Mutating a nanobody against CcdB

The target was the bacterial protein CcdB: MSKRVLVVDDSNLMRHCIVSCLAEAGHSVVGKARDGGEAVALYRELLPDVVTMDVTMRGKDGIAAAREILDFDPGASIVFYTLIEGPGIAKQLKEIPMLNVIRKGDEQELLRALEAKA

The starting binder was this nanobody, numbered sequentially along its chain: EVQLLESGGGEVQPGGSLRLSCAASGFTVSESRMSWYRQAPGKQREWVSVITHKGETAYAESVKGRFTISRDNAKNTLYLQMSSLRAEDTAVYYCAKPDKLLYGISYYWGQGTLVTVKP

This is the structural model for those sequences.
């Protein structure tokens, strides 16, 4: 089942890789954001099915963005696609309910997280 | 036990109007994000509209200004008011409810209701 995806990552290369991976799997990337502020703004406009969210970004980070998005839309689906470095980030991620966290580079797991169940 | 039952489809002339209904059971419509999708013959199912728990809406560009998503909490029913219908709107229309799983993103679907806009 094709999903409408908002891709959030501050790396131009990583955004391109994620977009290509999702498009090849038949998903529709409806928006791309470089930071948490753009992510929140685009979420409000697009109301996507799912957000793939990097955590570490300059300005508003992915955890802060996710909290704002969930406050705005409690039904939001957010998949963190990121590197988890250190226990502080891991603890912050546990505090956001119903999260899916996928390590950067694990494209099979990312696609599995976005797939509709049969 | 989530169930979604679409109705209101039929044949209509170009420029006409229809209102689709999605009767829901097993959950409260106003407490869920709800969507409409459609599938034209030989095409992939595509998103049409969404309404959030707080009543915020978004629409596919192809239907903006012509379609309105709404709900009736007393009847636990989702609606899609369609106007200025075009041949391109011919499709089976589905309502959808996300199944918010810890690791998965999936949907409950209705059986669909057919809308045919005659050329």

All structures and outcomes here are computed predictions that have not been verified by measurement.

1. Introduced into the starting binder, L to I at position 101 and I to V at position 105 produced a predicted loss in binding, so the start remained the running best. Binder L101 had only grazed target M98, while I105 lay against target K3 and V50 and hydrogen-bonded to K3 through its backbone. The variant could not be placed reliably on the target. Shorter valine may have filled that space less well, but the mutations were not tested separately.

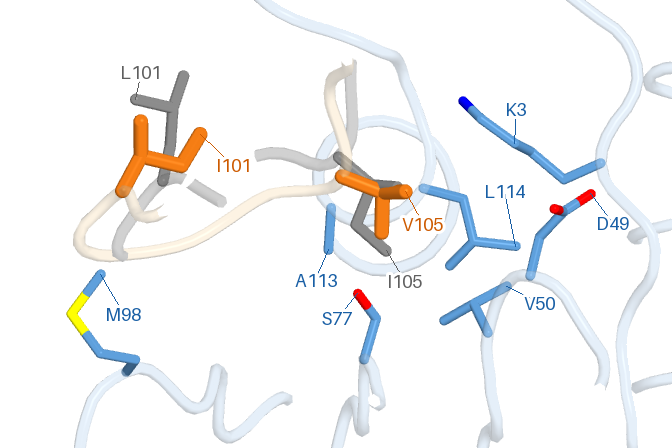
I to V at position 105 and L to I at position 101 near target K3, V50 and M98, with old side chains gray, new ones orange and target residues blue. These views use one predicted model apiece and draw its polar contacts as dashes; the text goes by what most predictions agree on, which may be fewer bonds.

2. P to L at position 98 and L to S at position 102 left the binder's predicted hold tighter than that of the running best, and both were carried forward. Neither original residue had a steady contact. Now L98 rested against target D49, and S102 brushed target L99. Binder K100 gained contact with target S77 and a hydrogen bond to the A76 backbone, although binder R33 lost its bond to target Y43. Removing a rigid proline may have let the CDR3 loop settle differently, but either mutation could be responsible.

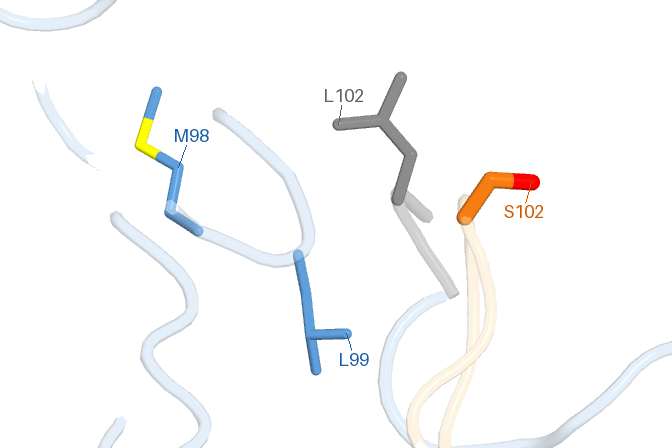
L to S at position 102, with target M98 and L99.

3. Against the running best, R to L at position 33 with T to Y at position 52 was predicted to bind far more weakly. Binder R33, in CDR1, had formed a salt bridge with target D73 and hydrogen bonds to the backbone of L47 and P48. Binder T52, in CDR2, had nestled against target L47 and D73. No dependable complex emerged, but leucine cannot supply arginine's polar bonds, and tyrosine may have been too large.

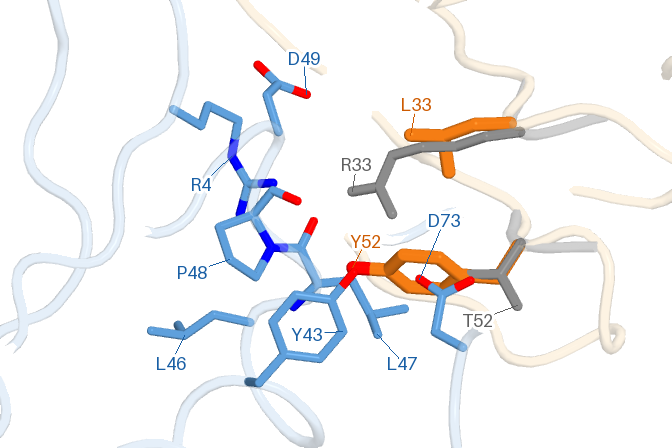
R to L at position 33 and T to Y at position 52, overlaid on the earlier pose with target L47, P48 and D73.

4. The variant with K to T at position 100 and Y to D at position 103 was expected to bind far worse. Binder K100 had hydrogen-bonded to the backbone of target A76 and touched S77 and L99, while binder Y103 leaned on target K117. The new contacts were uncertain. Threonine lacks lysine's reach and aspartate lacks tyrosine's broad ring, so either could have deprived CDR3 of support.

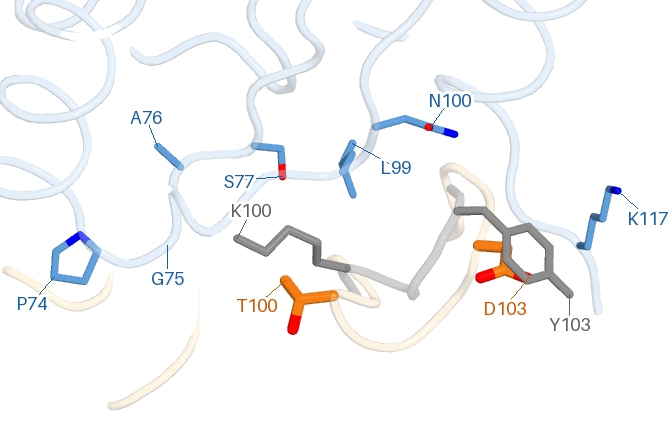
K to T at position 100 and Y to D at position 103, overlaid on the earlier pose with target A76, S77 and K117.

5. For predicted binding, R to D at position 33 with K to M at position 100 was very harmful. The binder's placement became unclear. In the old arrangement, aspartate would face target D73, turning a salt bridge into a meeting of negative charges. Methionine is about as long as lysine but has no amino group to donate a hydrogen bond to the backbone of target A76.

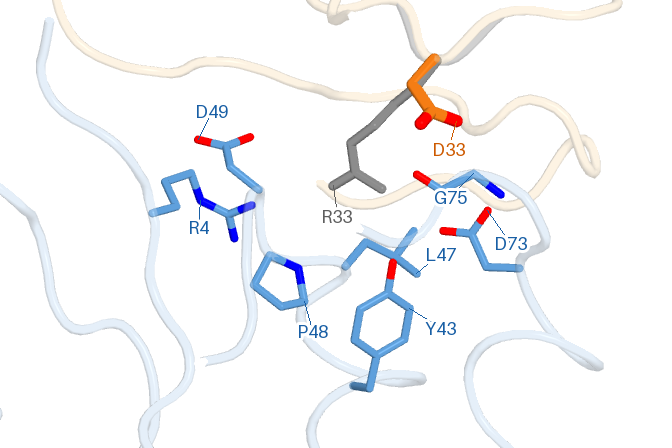
R to D at position 33, overlaid on the earlier pose with target L47, P48 and D73.

6. When T to W at position 52 went ahead, the running best remained by far the better predicted binder. This single mutation showed that the position mattered in its own right. Threonine had fitted against target L47 and D73, both also partners of binder R33. Tryptophan's double ring probably crowded that shared site, though there was no trustworthy structure to confirm it.

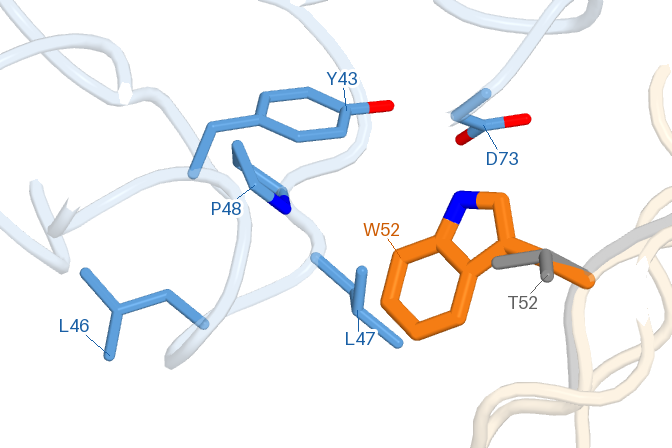
T to W at position 52, overlaid on the earlier pose with target L47 and D73.

7. Introduced into the running best, R to V at position 33 and L to Y at position 98 produced a large predicted loss in binding. The variant had no well-defined position on the target. Valine could not reproduce arginine's salt bridge to target D73 or its bonds to the target backbone. That may have been enough to explain the loss, leaving open whether tyrosine could replace leucine against target D49.

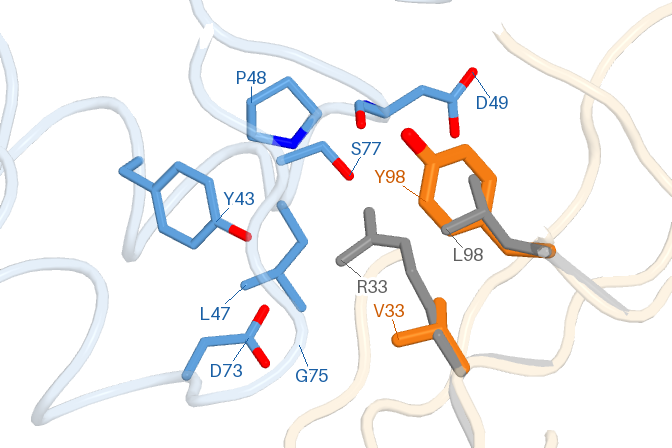
R to V at position 33 and L to Y at position 98, overlaid on the earlier pose with target D49 and D73.

8. Y to A at position 107 left the modelled hold far looser than that of the running best. This CDR3 tyrosine had lain against target K3 and D49 and hydrogen-bonded to D49. Alanine removed both the ring and its hydroxyl, and the complex could no longer be modelled with confidence. Tyrosine probably suited the site by offering a flat surface and a partner for the carboxylate together.

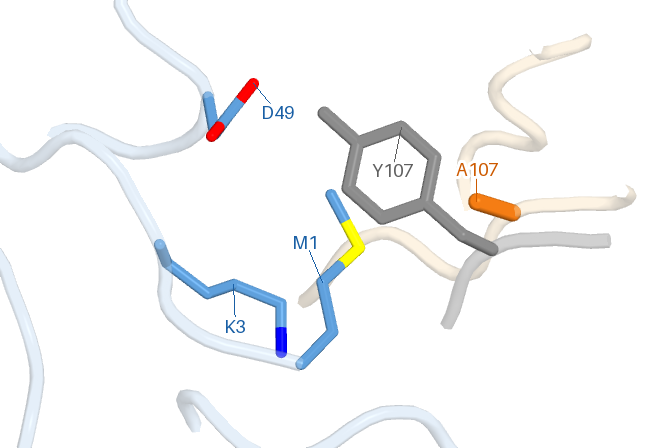
Y to A at position 107, with target M1, K3 and D49.

9. Compared with the running best, T to I at position 57 plus I to H at position 105 gave much weaker computed binding. Binder T57 had only skimmed target L47. Binder I105 had touched target K3, V50, S77 and L99, with backbone hydrogen bonds to K3 and A116. Putting a polar ring in that well-surrounded spot seemed the likelier cause, although the new geometry was unresolved.

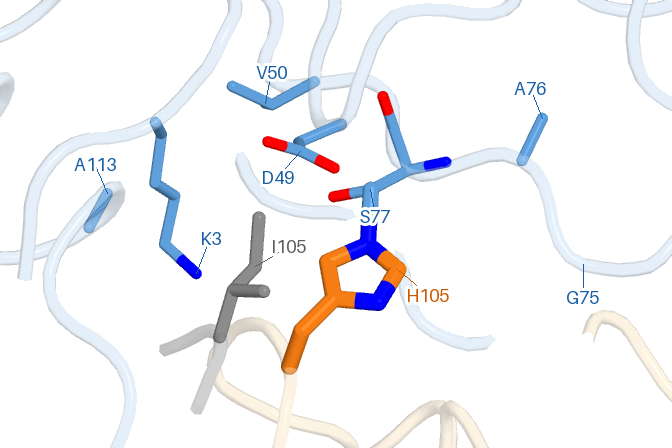
I to H at position 105, with target K3, V50 and S77.

10. The variant carrying V to L at position 50 and L to Q at position 98 was predicted to bind much worse. Binder V50 had sat against target L47, and binder L98 against target D49. The longer leucine may have crowded target L47, but with simultaneous mutations and no reliable placement, the loss could not be assigned to either.

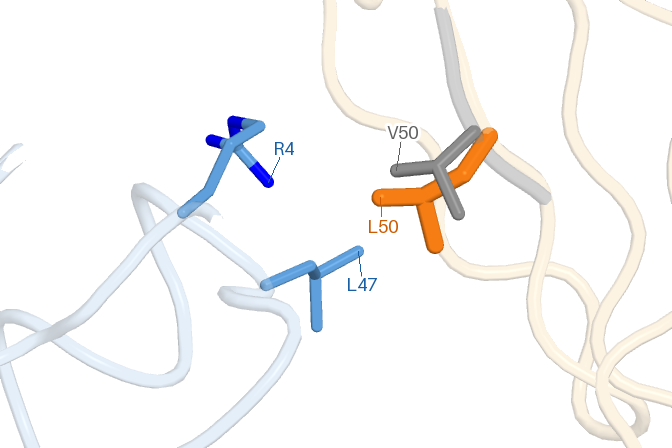
V to L at binder position 50, with target R4 and L47.

11. For modelled binding, T to N at position 52 with I to W at position 105 was severely damaging. No convincing arrangement was found. Asparagine would bring a longer, more polar side chain to target L47 and D73, while tryptophan would need much more room than isoleucine beside target K3 and V50. Either could have spoiled a close fit.

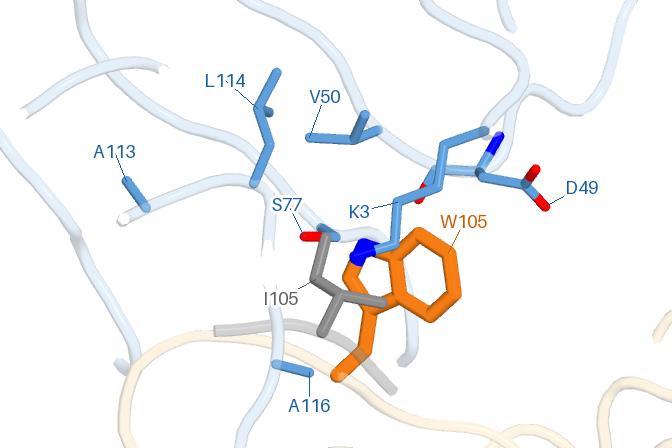
I to W at position 105, with target K3, V50 and S77.

12. When E to Y at position 56 went ahead, the running best was outperformed in predicted binding, and this design took its place. Both side chains contacted target F72, but an aromatic ring is plausibly a better neighbor for phenylalanine than a carboxylate is. CDR3 contacts changed too: binder Y103 met target A116, and binder I105 gained contact with target D49 and a backbone-to-backbone hydrogen bond with A113.

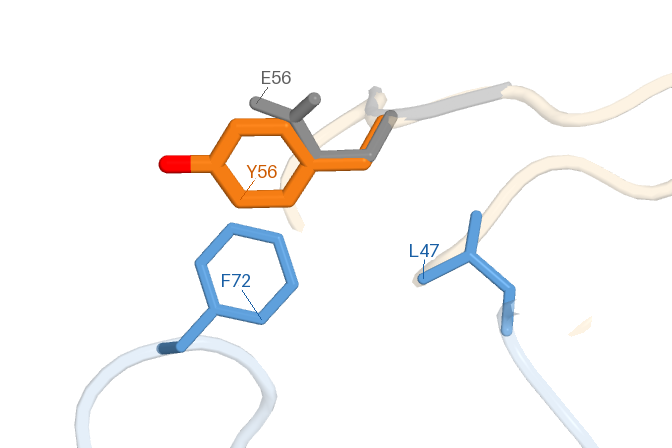
E to Y at position 56, with target L47 and F72.

13. Introduced into the new running best, I to V at position 105 and Y to F at position 107 produced a steep loss in predicted binding. Both were small trims, yet the binder's position became uncertain. Valine offered less surface to target K3, D49 and V50. Phenylalanine kept the ring that had met target M1 and K3 but lacked the hydroxyl for bonding to D49. Either trim may have mattered.

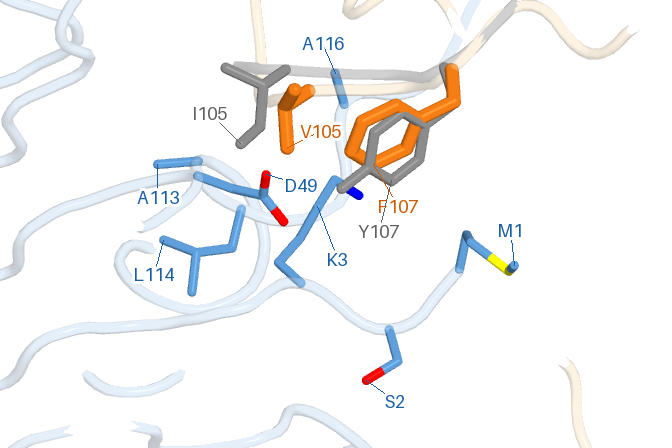
I to V at position 105 and Y to F at position 107, overlaid on the earlier pose with target M1, K3 and D49.

14. R to I at position 33 and T to V at position 57 left the predicted hold much looser than the running best's. Binder R33 had by now formed salt bridges with both target D49 and D73, whereas binder T57 remained at the fringe of target L47. The variant's contacts could not be established, but losing arginine was the more plausible cause, even though it had sat near the like charge of target R4.

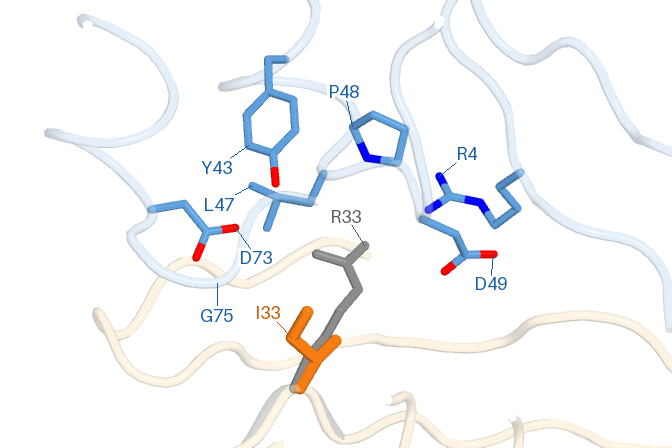
R to I at position 33, overlaid on the earlier pose with target R4, D49 and D73.

15. Set against the running best, A to P at position 58 with Y to F at position 107 was far weaker in predicted binding. No clear binding mode emerged. Binder A58 had rested on target L47, and proline might have distorted the backbone there. Phenylalanine again removed the hydroxyl that could bond to target D49, and again a second mutation obscured its effect.

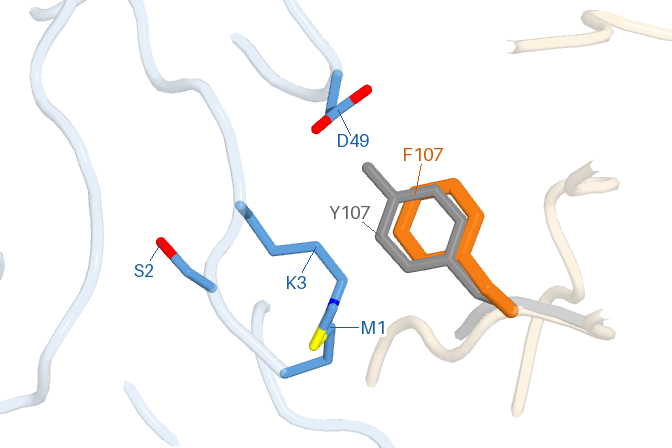
Y to F at position 107, overlaid on the earlier pose with target M1, K3 and D49.

16. The design with A to Q at position 58 and K to L at position 100 was expected to bind much worse. Its orientation on the target was doubtful. Glutamine may have been too long for alanine's place against target L47, and leucine, like the threonine and methionine tried earlier, lacked lysine's long reach with a hydrogen-bond donor toward the backbone of target A76.

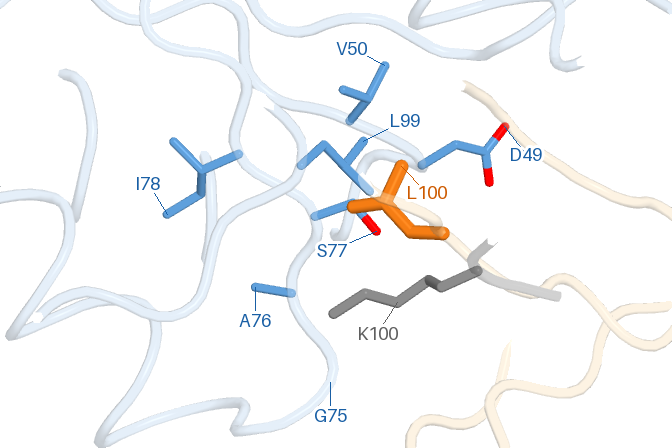
K to L at position 100, overlaid on the earlier pose with target A76 and S77.

17. For predicted binding, H to I at position 53 with L to Q at position 98 was beneficial, and both joined the running best. Histidine had scarcely reached target P74, whereas isoleucine settled against its nonpolar ring. Glutamine traded leucine's contact with target D49 for a hydrogen bond to the G75 backbone. Either could have helped. Glutamine's acceptance here also suggested that leucine at binder position 50 had been the trouble in design 10, though the surrounding sequence differed.

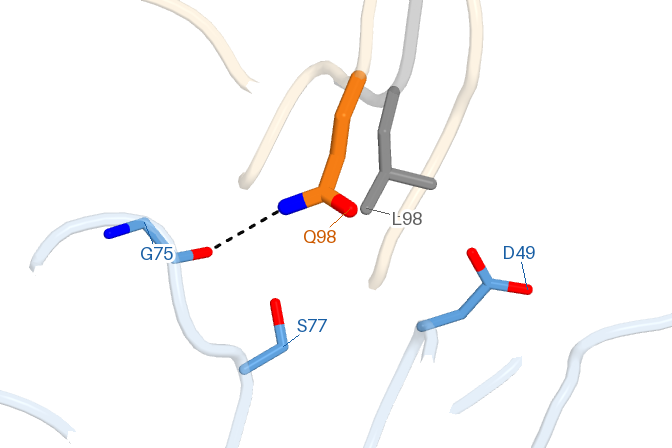
L to Q at position 98, with target D49, G75 and S77.

18. When A to R at position 58 went ahead, the running best stayed far ahead as a predicted binder. Arginine kept alanine's contact with target L47, reached E45, and hydrogen-bonded to the backbone of R44 and E45. Elsewhere, binder R33 and Q98 gained polar links to target D49, while R33 lost touch with target G75. These contacts did not explain the loss, a reminder that added bonds need not make a better design.

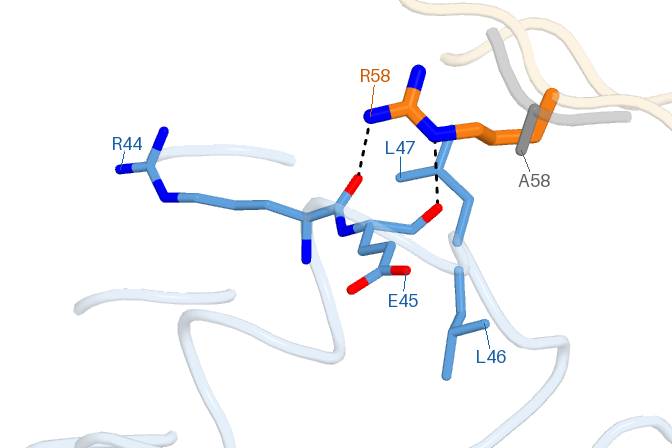
A to R at position 58, with target R44, E45 and L47.

19. Introduced into the running best, K to A at position 54 and G to M at position 104 produced a large drop in computed binding. Binder K54 had hydrogen-bonded to the backbone of target D71 and touched P74, while alanine merely brushed target F72. Methionine reached target K117, where glycine had made only glancing contacts nearby, and the backbone of binder Y103 gained a bond to target N100. Losing lysine's contacts or glycine's flexibility may have outweighed those additions.

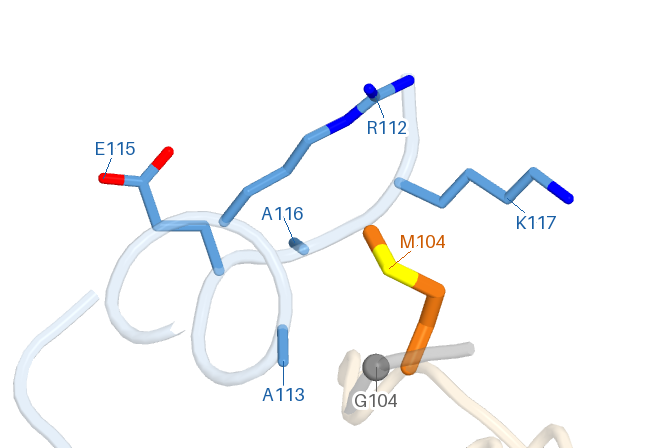
G to M at position 104, with target A113, A116 and K117.

The best overall was design 17, predicted to bind far better than the start. Its net mutations were H to I at position 53, E to Y at position 56, P to Q at position 98 and L to S at position 102.

Its sequence was: EVQLLESGGGEVQPGGSLRLSCAASGFTVSESRMSWYRQAPGKQREWVSVITIKGYTAYAESVKGRFTISRDNAKNTLYLQMSSLRAEDTAVYYCAKQDKLSYGISYYWGQGTLVTVKP

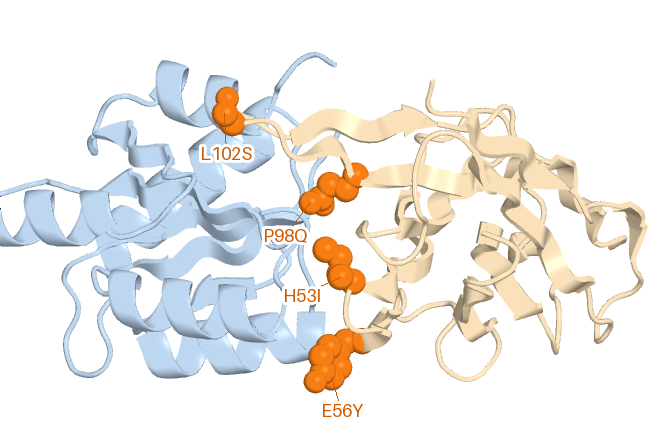
The final complex, with the target pale blue, the binder pale orange and side chains that differ from the start shown as orange spheres.

The predictions favored a binder that offered polar partners to the target's loops. Binder R33 paired with target D73 and the backbone of L47 and P48, and binder Y107 bonded to target D49. Binder K54, Q98 and K100 reached the target backbone at D71, G75 and A76, respectively. Among these, only Y107 was tested alone, but every design that replaced R33 or K100 fared far worse.

Around those bonds, the predictions favored well-fitted surfaces: an aromatic side chain at binder position 56 against target F72, isoleucine at 53 against target P74, and isoleucine at 105 against target K3, V50 and S77. The binder's framework contributed Y37 and W109 against target M1, and W47 against target R4, though these were never varied.

Facing target L47, the predictions favored the compact binder residues V50, T52 and A58, and they argued most directly against bulk at 52 and 58. They also argued against stripping the side chain from Y107 and, on the less direct evidence of paired mutations, against resizing I105 or giving up the long, positively charged side chains at binder positions 33, 54 and 100.